# Editing an antibody Fv against a bacterial HIT domain-containing protein

The target, a bacterial HIT domain-containing protein: MSDCLFCKFVAREIVPDVVAESEHSLAFRDINPQAPTHVLVVPKRHVENAGELAKASAEELADLVLLARAAARQDGLVDGYRLVFNTGAQAGQTVFHAHLHVLGGRTMEWPPG

The starting Fv: VH: QVQLVQSGAEVKKPGASVKVSCKASGYTFTDYNINWMRQAPGQGLEWMGWINPKNGDSTYADKFQGRVTFTLDTSISTAYMELSRLRSDDTAVYYCARTRIIGKKKDKEKWGQGTLVTVSS VL: DVVMTQSPLSLPVTLGQPASISCRSSQSLLLQNRYNLLHWYLQKPGQSPQLLIYLASYRAWGVPDRFSGSGSGTDFTLKISRVEAEDVGVYYCMQVLQTPYTFGQGTKLEIK

Here is the predicted structure of the unmutated complex.
Amino acid sequence: MSDCLFCKFVAREIVPDVVAESEHSLAFRDINPQAPTHVLVVPKRHVENAGELAKASAEELADLVLLARAAARQDGLVDGYRLVFNTGAQAGQTVFHAHLHVLGGRTMEWPPG
Amino acid sequence: QVQLVQSGAEVKKPGASVKVSCKASGYTFTDYNINWMRQAPGQGLEWMGWINPKNGDSTYADKFQGRVTFTLDTSISTAYMELSRLRSDDTAVYYCARTRIIGKKKDKEKWGQGTLVTVSS
Amino acid sequence: DVVMTQSPLSLPVTLGQPASISCRSSQSLLLQNRYNLLHWYLQKPGQSPQLLIYLASYRAWGVPDRFSGSGSGTDFTLKISRVEAEDVGVYYCMQVLQTPYTFGQGTKLEIK
Repeated sequence: MSDCLFCKFVAREIVPDVVAESEHSLAFRDINPQAPTHVLVVPKRHVENAGELAKASAEELADLVLLARAAARQDGLVDGYRLVFNTGAQAGQTVFHAHLHVLGGRTMEWPPG
Repeated sequence: QVQLVQSGAEVKKPGASVKVSCKASGYTFTDYNINWMRQAPGQGLEWMGWINPKNGDSTYADKFQGRVTFTLDTSISTAYMELSRLRSDDTAVYYCARTRIIGKKKDKEKWGQGTLVTVSS
Repeated sequence: DVVMTQSPLSLPVTLGQPASISCRSSQSLLLQNRYNLLHWYLQKPGQSPQLLIYLASYRAWGVPDRFSGSGSGTDFTLKISRVEAEDVGVYYCMQVLQTPYTFGQGTKLEIK
């Protein structure tokens, strides 16, 4: 908990650039964006990945995705955006607190990865 | 523009208490933690603790635990620091500060102007 | 407590010359192999401290690009590429990894 960057964000011990907040989730801008819109949406519960979140609470997973949609709409991404969970180190996960990437503001290329 | 304006200088006797105010303006008060620091004359900076205005949670440095209390009046966007059982080595300039938002290019960390508290017999 | 050690404590510099200040922590400030939780501050004479560099290497808004921060883990450096008269003051590093947050002793920069 105290050793988790995103828990520190949720507690406002370190203050991120908040885009939106819901009962169970926090959305904030990535400090090193990879697209014109790059928002991270995290559950307030500390779980390591999206699968663990789904196991803990379907409601909290739904809240997370709905907040991601709200963040995308706030940035005007009416024609599309990409939602990405990276699970595990081989998928590029470096902070082991579940987080959903919202990427948009440019054409999203094929392949998805 | 973001401002933190602190109460004026105080002179206290040992054993007394002091309450320093920090009035915030120019931003949403509940979005940022307020940190309290002090600086004894000719000395470096010392962190005393922080308070989260969103939920009232506080963390105090162990050195001050039991003597310092942080409070809020969110209706007037004001934070308070009260230090009790004052000693001569509590003579210092006391600062409040609002941290900056990480990743927001134009955000600034803001410190109050400082409040000198002198403790002398 | 995390102990922060600065060197030098006194730094006389000729105008226009570079300056370098070191900060060492008693434990790593690198959180989750991603972010170094260290900030640099300048306190000009008679003023409150002002943030220069956050997370070891990010310049705060309005800070001139002659200021830069580097380092990771336990060893950090603040550099000024060309010292100007307005840079006079005391420089502090501060760790924000764990409470109590702690500052270095300060480095007084002055023009010689």

Binder residues carry H: (heavy chain) or L: (light chain), and target residues have no prefix. Numbering runs sequentially along each chain. All structures and outcomes here are computed predictions, untested by experiment.

The site centres on the target's Lys8 to Asp17 stretch, which runs from a helix into a loop. CDR-H1 and CDR-H2 meet Ala11, Arg12 and Glu21, while CDR-H3 follows Ile14 to Asp17. The light chain covers Leu5, Lys8, Ile31 and Val95.

## 1. H:Arg100→Met and H:Lys104→Glu

In CDR-H3, H:Arg100 grazes Val15 and H:Lys104 rests against Asp17. The variant is classified as neutral for predicted affinity, so the starting design remains the incumbent.

H:Met100 makes a backbone hydrogen bond with Val15, and H:Thr99 gains contact with Ile14 and Val15. H:Glu104 has no lasting partner, and H:Ile101 loses Pro16. Gains and losses may cancel.

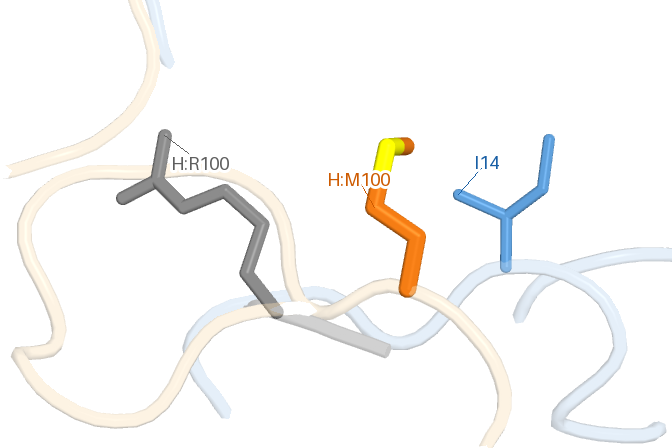
H:Arg100→Met near Ile14, with the old side chain gray, the new one orange and the target blue. Each close-up shows one of several predicted models, with close polar atoms joined by dashes; the discussion ignores those that don't recur across predictions.

## 2. H:Asn33→Thr and H:Arg100→Ala

H:Asn33 in CDR-H1 touches Arg12 and hydrogen-bonds to its backbone; H:Arg100 skims Val15. With these edits, the complex is predicted to form more readily, and both carry forward.

H:Thr33 keeps the hydrogen bond without the packing, H:Ala100 still skims Val15, and H:Ile101 loses Pro16. These contacts do not explain the gain, and neither edit can be credited alone.

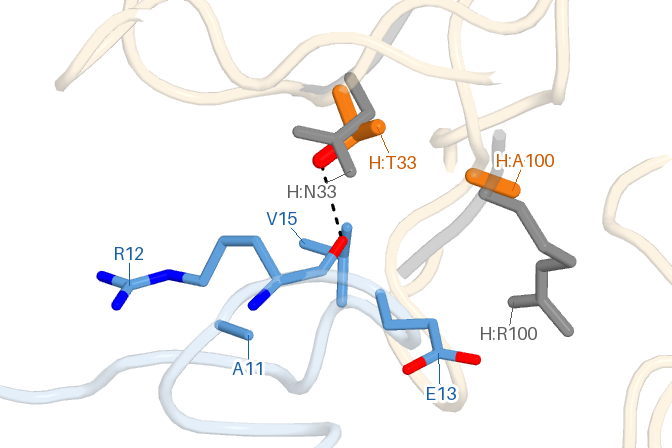
H:Asn33→Thr and H:Arg100→Ala with Ala11, Arg12, Glu13 and Val15.

## 3. H:Ile101→Ser and L:Gln32→Ile

H:Ile101 in CDR-H3 lies against Asp17. L:Gln32 in CDR-L1 touches Cys4 and Val95 and hydrogen-bonds to the Leu5 backbone. Following these edits, the complex shows impaired predicted binding, and the incumbent stays.

H:Ser101 only brushes Val15 to Asp17. L:Ile32 meets Thr94 and Val95, but its side chain cannot hydrogen-bond. Either loss could outweigh the packing that CDR-H1 gains.

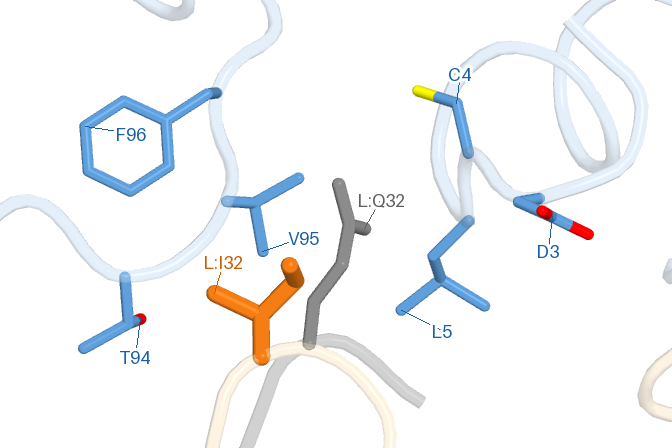
L:Gln32→Ile among Cys4, Leu5, Thr94 and Val95.

## 4. L:Gln32→Tyr and L:Tyr58→Ile

L:Gln32 bonds to the Leu5 backbone, while L:Tyr58 in CDR-L2 touches Ile31 and hydrogen-bonds to Asn32. The prediction marks this variant as probably a far worse binder, and it is set aside.

No reliable pose emerges, so new contacts cannot be read. Disrupting hydrogen bonds in both loops is a plausible cause.

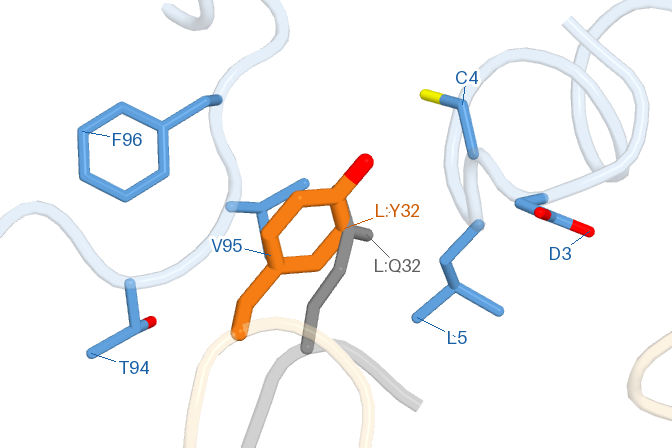
L:Gln32→Tyr with Cys4, Leu5 and Val95.

## 5. L:Gln32→Ile

The glutamine contacting Cys4, Leu5 and Val95 now changes alone. Against the incumbent, the computed outcome is strongly negative for binding, and the edit is dropped.

The Fv cannot be placed with confidence. This isolates position 32 and suggests that its slim amide, able to pair with target backbone, matters more than hydrophobic bulk. Why variant 3 suffers less is unclear.

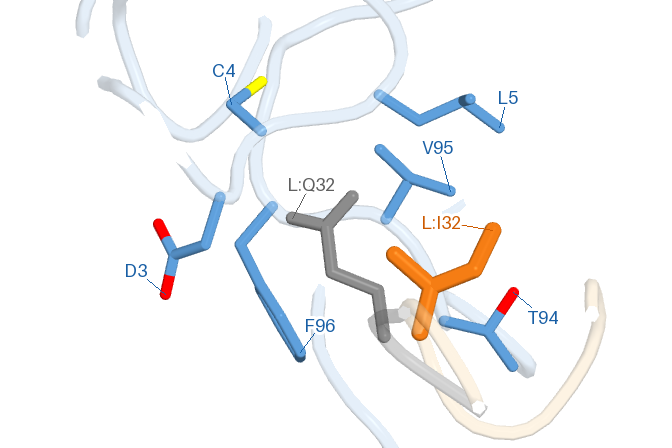
L:Gln32→Ile with Asp3 to Leu5 and Thr94 to Phe96.

## 6. H:Lys104→His and L:Leu37→Trp

H:Lys104 contacts Asp17, and L:Leu37 in CDR-L1 sits against Lys8 and Ile14. Edited this way, the Fv is expected to bind less strongly, so the incumbent stands.

H:His104 hardly reaches Asp17. L:Trp37 keeps Ile14 but trades Lys8 for Leu5, and L:Gln32 loses its hydrogen bond. The large indole may displace CDR-L1, although the histidine could also contribute.

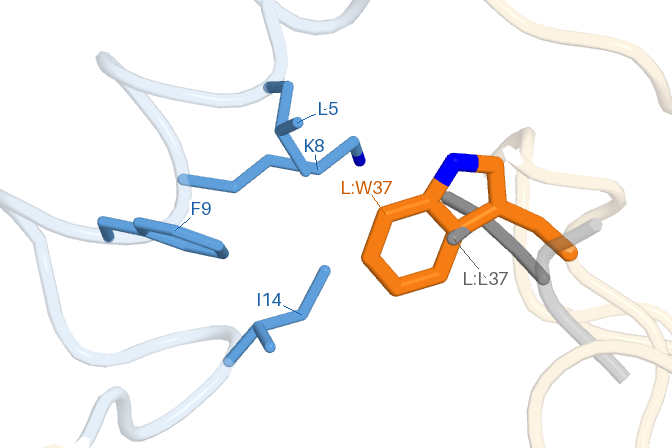
L:Leu37→Trp beside Leu5, Lys8, Phe9 and Ile14.

## 7. H:Ile101→Lys

H:Ile101 presents a hydrocarbon side chain to acidic Asp17. The edit is classified as enhancing predicted affinity and joins the incumbent.

H:Lys101 lies along Val15, Pro16 and Asp17, and nearby H:Lys104 gains a salt bridge to Asp17. Lysine probably suits this loop because its long stem can pack while its positive tip complements the acid.

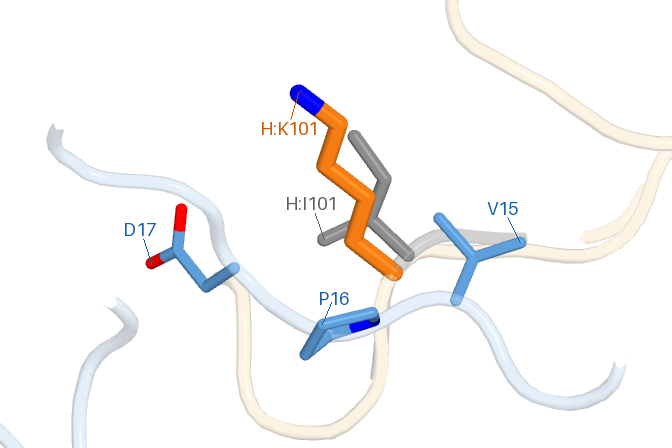
H:Ile101→Lys alongside Val15, Pro16 and Asp17.

## 8. H:Asn52→Tyr

H:Asn52 in CDR-H2 hydrogen-bonds to the Ala11 backbone. With tyrosine here, the complex is predicted to form more readily, making this variant the incumbent.

H:Tyr52 both leans on Arg12 and hydrogen-bonds to it. The ring likely offers arginine a broad surface that asparagine lacks, while retaining a polar group.

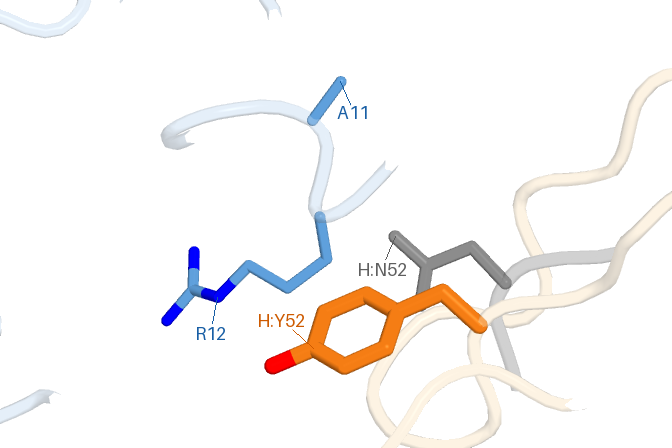
H:Asn52→Tyr next to Ala11 and Arg12.

## 9. H:Ile102→Val and L:Gln32→Ile

H:Ile102 in CDR-H3 nestles among Phe9, Ile14 and Ile31, pairing backbones with Val15. L:Gln32 holds the Leu5 backbone. Following these edits, modelled binding is severely impaired, and neither is kept.

H:Val102 loses Phe9, L:Ile32 touches only Val95, and the H:Lys104 salt bridge disappears. Given variant 5, the light-chain edit could account for the drop, leaving valine's effect unknown.

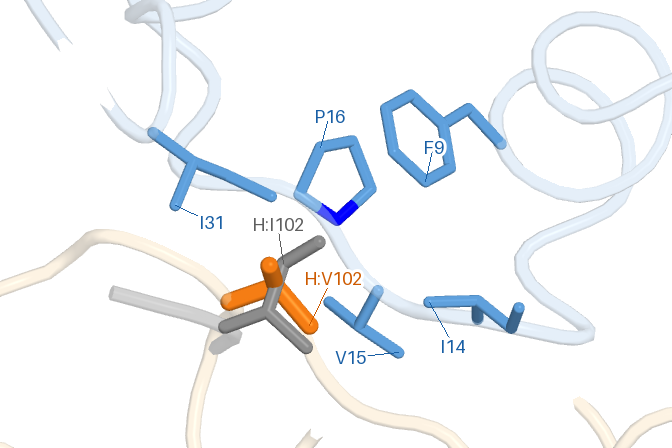
H:Ile102→Val among Phe9, Ile14, Val15 and Ile31.

## 10. H:Lys104→Phe and L:Val96→Tyr

H:Lys104 forms a salt bridge with Asp17, while L:Val96 in CDR-L3 grazes Lys8 and Glu13. The prediction labels this variant probably a worse binder, and the incumbent remains.

H:Phe104 touches Asp17 without pairing charges, H:Lys101 loses Val15, and L:Tyr96 reaches Ile14. Lost charge or added aromatic bulk may be responsible.

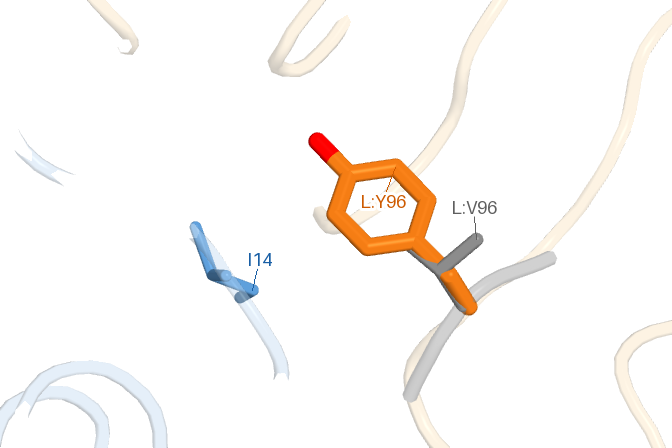
L:Val96→Tyr near Ile14.

## 11. L:Leu97→Phe

L:Leu97 in CDR-L3 hydrogen-bonds to Lys8 through its own backbone. The computed outcome is flat for binding, so the incumbent keeps leucine.

L:Phe97 makes the same bond, which presumably depends little on the side chain.

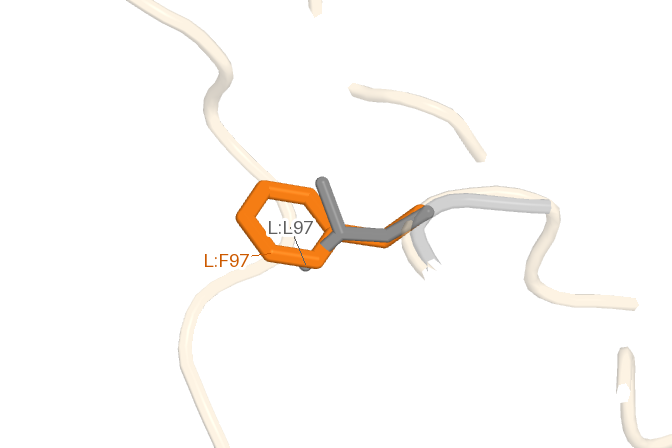
L:Leu97→Phe, with no target residue close enough to draw.

## 12. L:Val96→Gly

L:Val96 has only glancing contact with Lys8 and Glu13. With glycine here, the Fv is expected to bind about as strongly, and the incumbent is unchanged.

L:Gly96 still brushes Glu13. Valine apparently has little contact to lose.

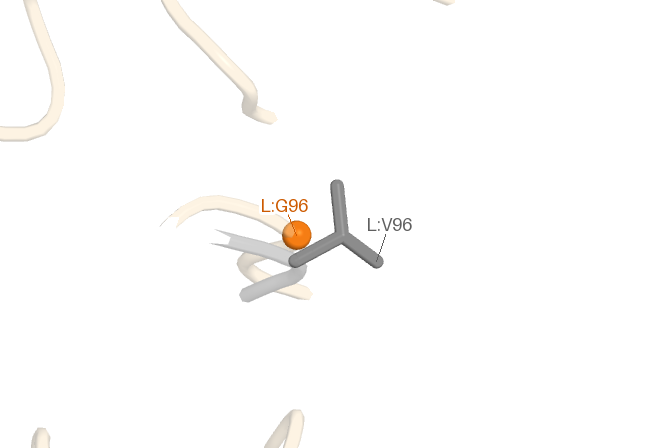
L:Val96→Gly, with no target residue within drawing range.

## 13. H:Ile102→Gln and L:Arg34→Gly

H:Ile102 contacts Phe9, Ile14 and Ile31, while L:Arg34 in CDR-L1 skims Leu5, Asp30, Thr94 and Val95. The pair is classified as sharply reducing predicted affinity and is discarded.

The pose is too uncertain to assign contacts. A polar amide may suit the hydrophobic patch poorly, and glycine may loosen CDR-L1.

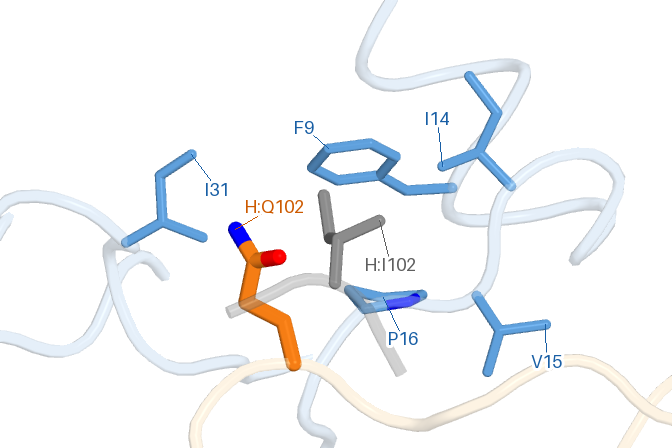
H:Ile102→Gln, superimposed on the earlier design's pose, with Phe9, Ile14 and Ile31.

## 14. H:Asn55→Arg and L:Val96→Ile

H:Asn55 in CDR-H2 makes no consistent contact, and L:Val96 grazes Lys8 and Glu13. With these edits, the complex is predicted to form more readily, and both are kept.

H:Arg55 touches Ala11 and hydrogen-bonds to the Val10 and Ala11 backbones, despite the like charge of nearby Arg12. L:Ile96 reaches Ile14. Arginine may cap the helix end while isoleucine adds hydrophobic contact, but their contributions cannot be separated.

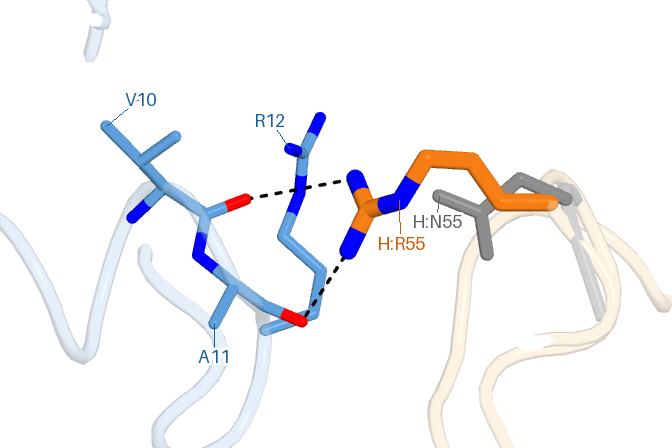
H:Asn55→Arg beside Val10, Ala11 and Arg12.

## The resulting design

The best design overall: VH: QVQLVQSGAEVKKPGASVKVSCKASGYTFTDYTINWMRQAPGQGLEWMGWIYPKRGDSTYADKFQGRVTFTLDTSISTAYMELSRLRSDDTAVYYCARTAKIGKKKDKEKWGQGTLVTVSS VL: DVVMTQSPLSLPVTLGQPASISCRSSQSLLLQNRYNLLHWYLQKPGQSPQLLIYLASYRAWGVPDRFSGSGSGTDFTLKISRVEAEDVGVYYCMQILQTPYTFGQGTKLEIK

It carries H:Asn33→Thr, H:Asn52→Tyr, H:Asn55→Arg, H:Arg100→Ala, H:Ile101→Lys and L:Val96→Ile. Its predicted binding is far better than the starting design's, and its interface is modelled with confidence.

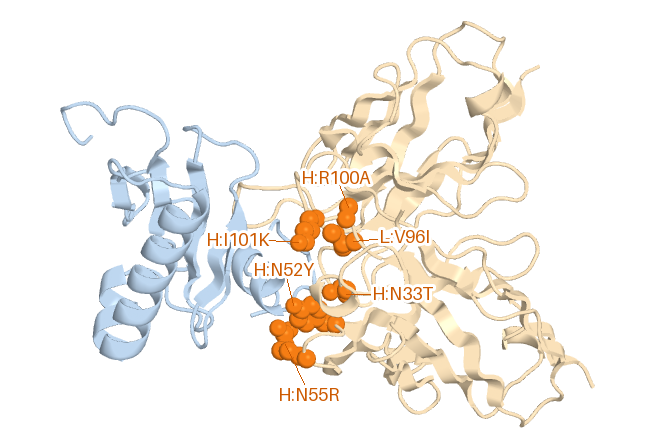
The final complex, with the target pale blue, the binder pale orange and the changed side chains as orange spheres.

## What this target wants

The predictions favor a hydrophobic centre, with H:Ile102, L:Leu37 and L:Ile96 against Ile14, and L:Tyr35 and L:Tyr58 against Ile31. Around it, they favor side chains that hydrogen-bond to target backbone: L:Gln32 most clearly, with H:Thr33 and H:Arg55 supported only by paired edits.

Single edits support tyrosine at H:52 beside Arg12 and lysine at H:101 along Pro16 and Asp17. That packing persists in the final model, whereas the H:Tyr52 hydrogen bond and H:Lys104 salt bridge do not. L:96 tolerates glycine, and L:97 tolerates phenylalanine.

The clearest thing to avoid is isoleucine at L:32. The predictions also disfavor variants with glutamine at H:102, isoleucine at L:58, or aromatic rings at L:32, L:37, L:96 or H:104, though each of these appears only alongside another edit.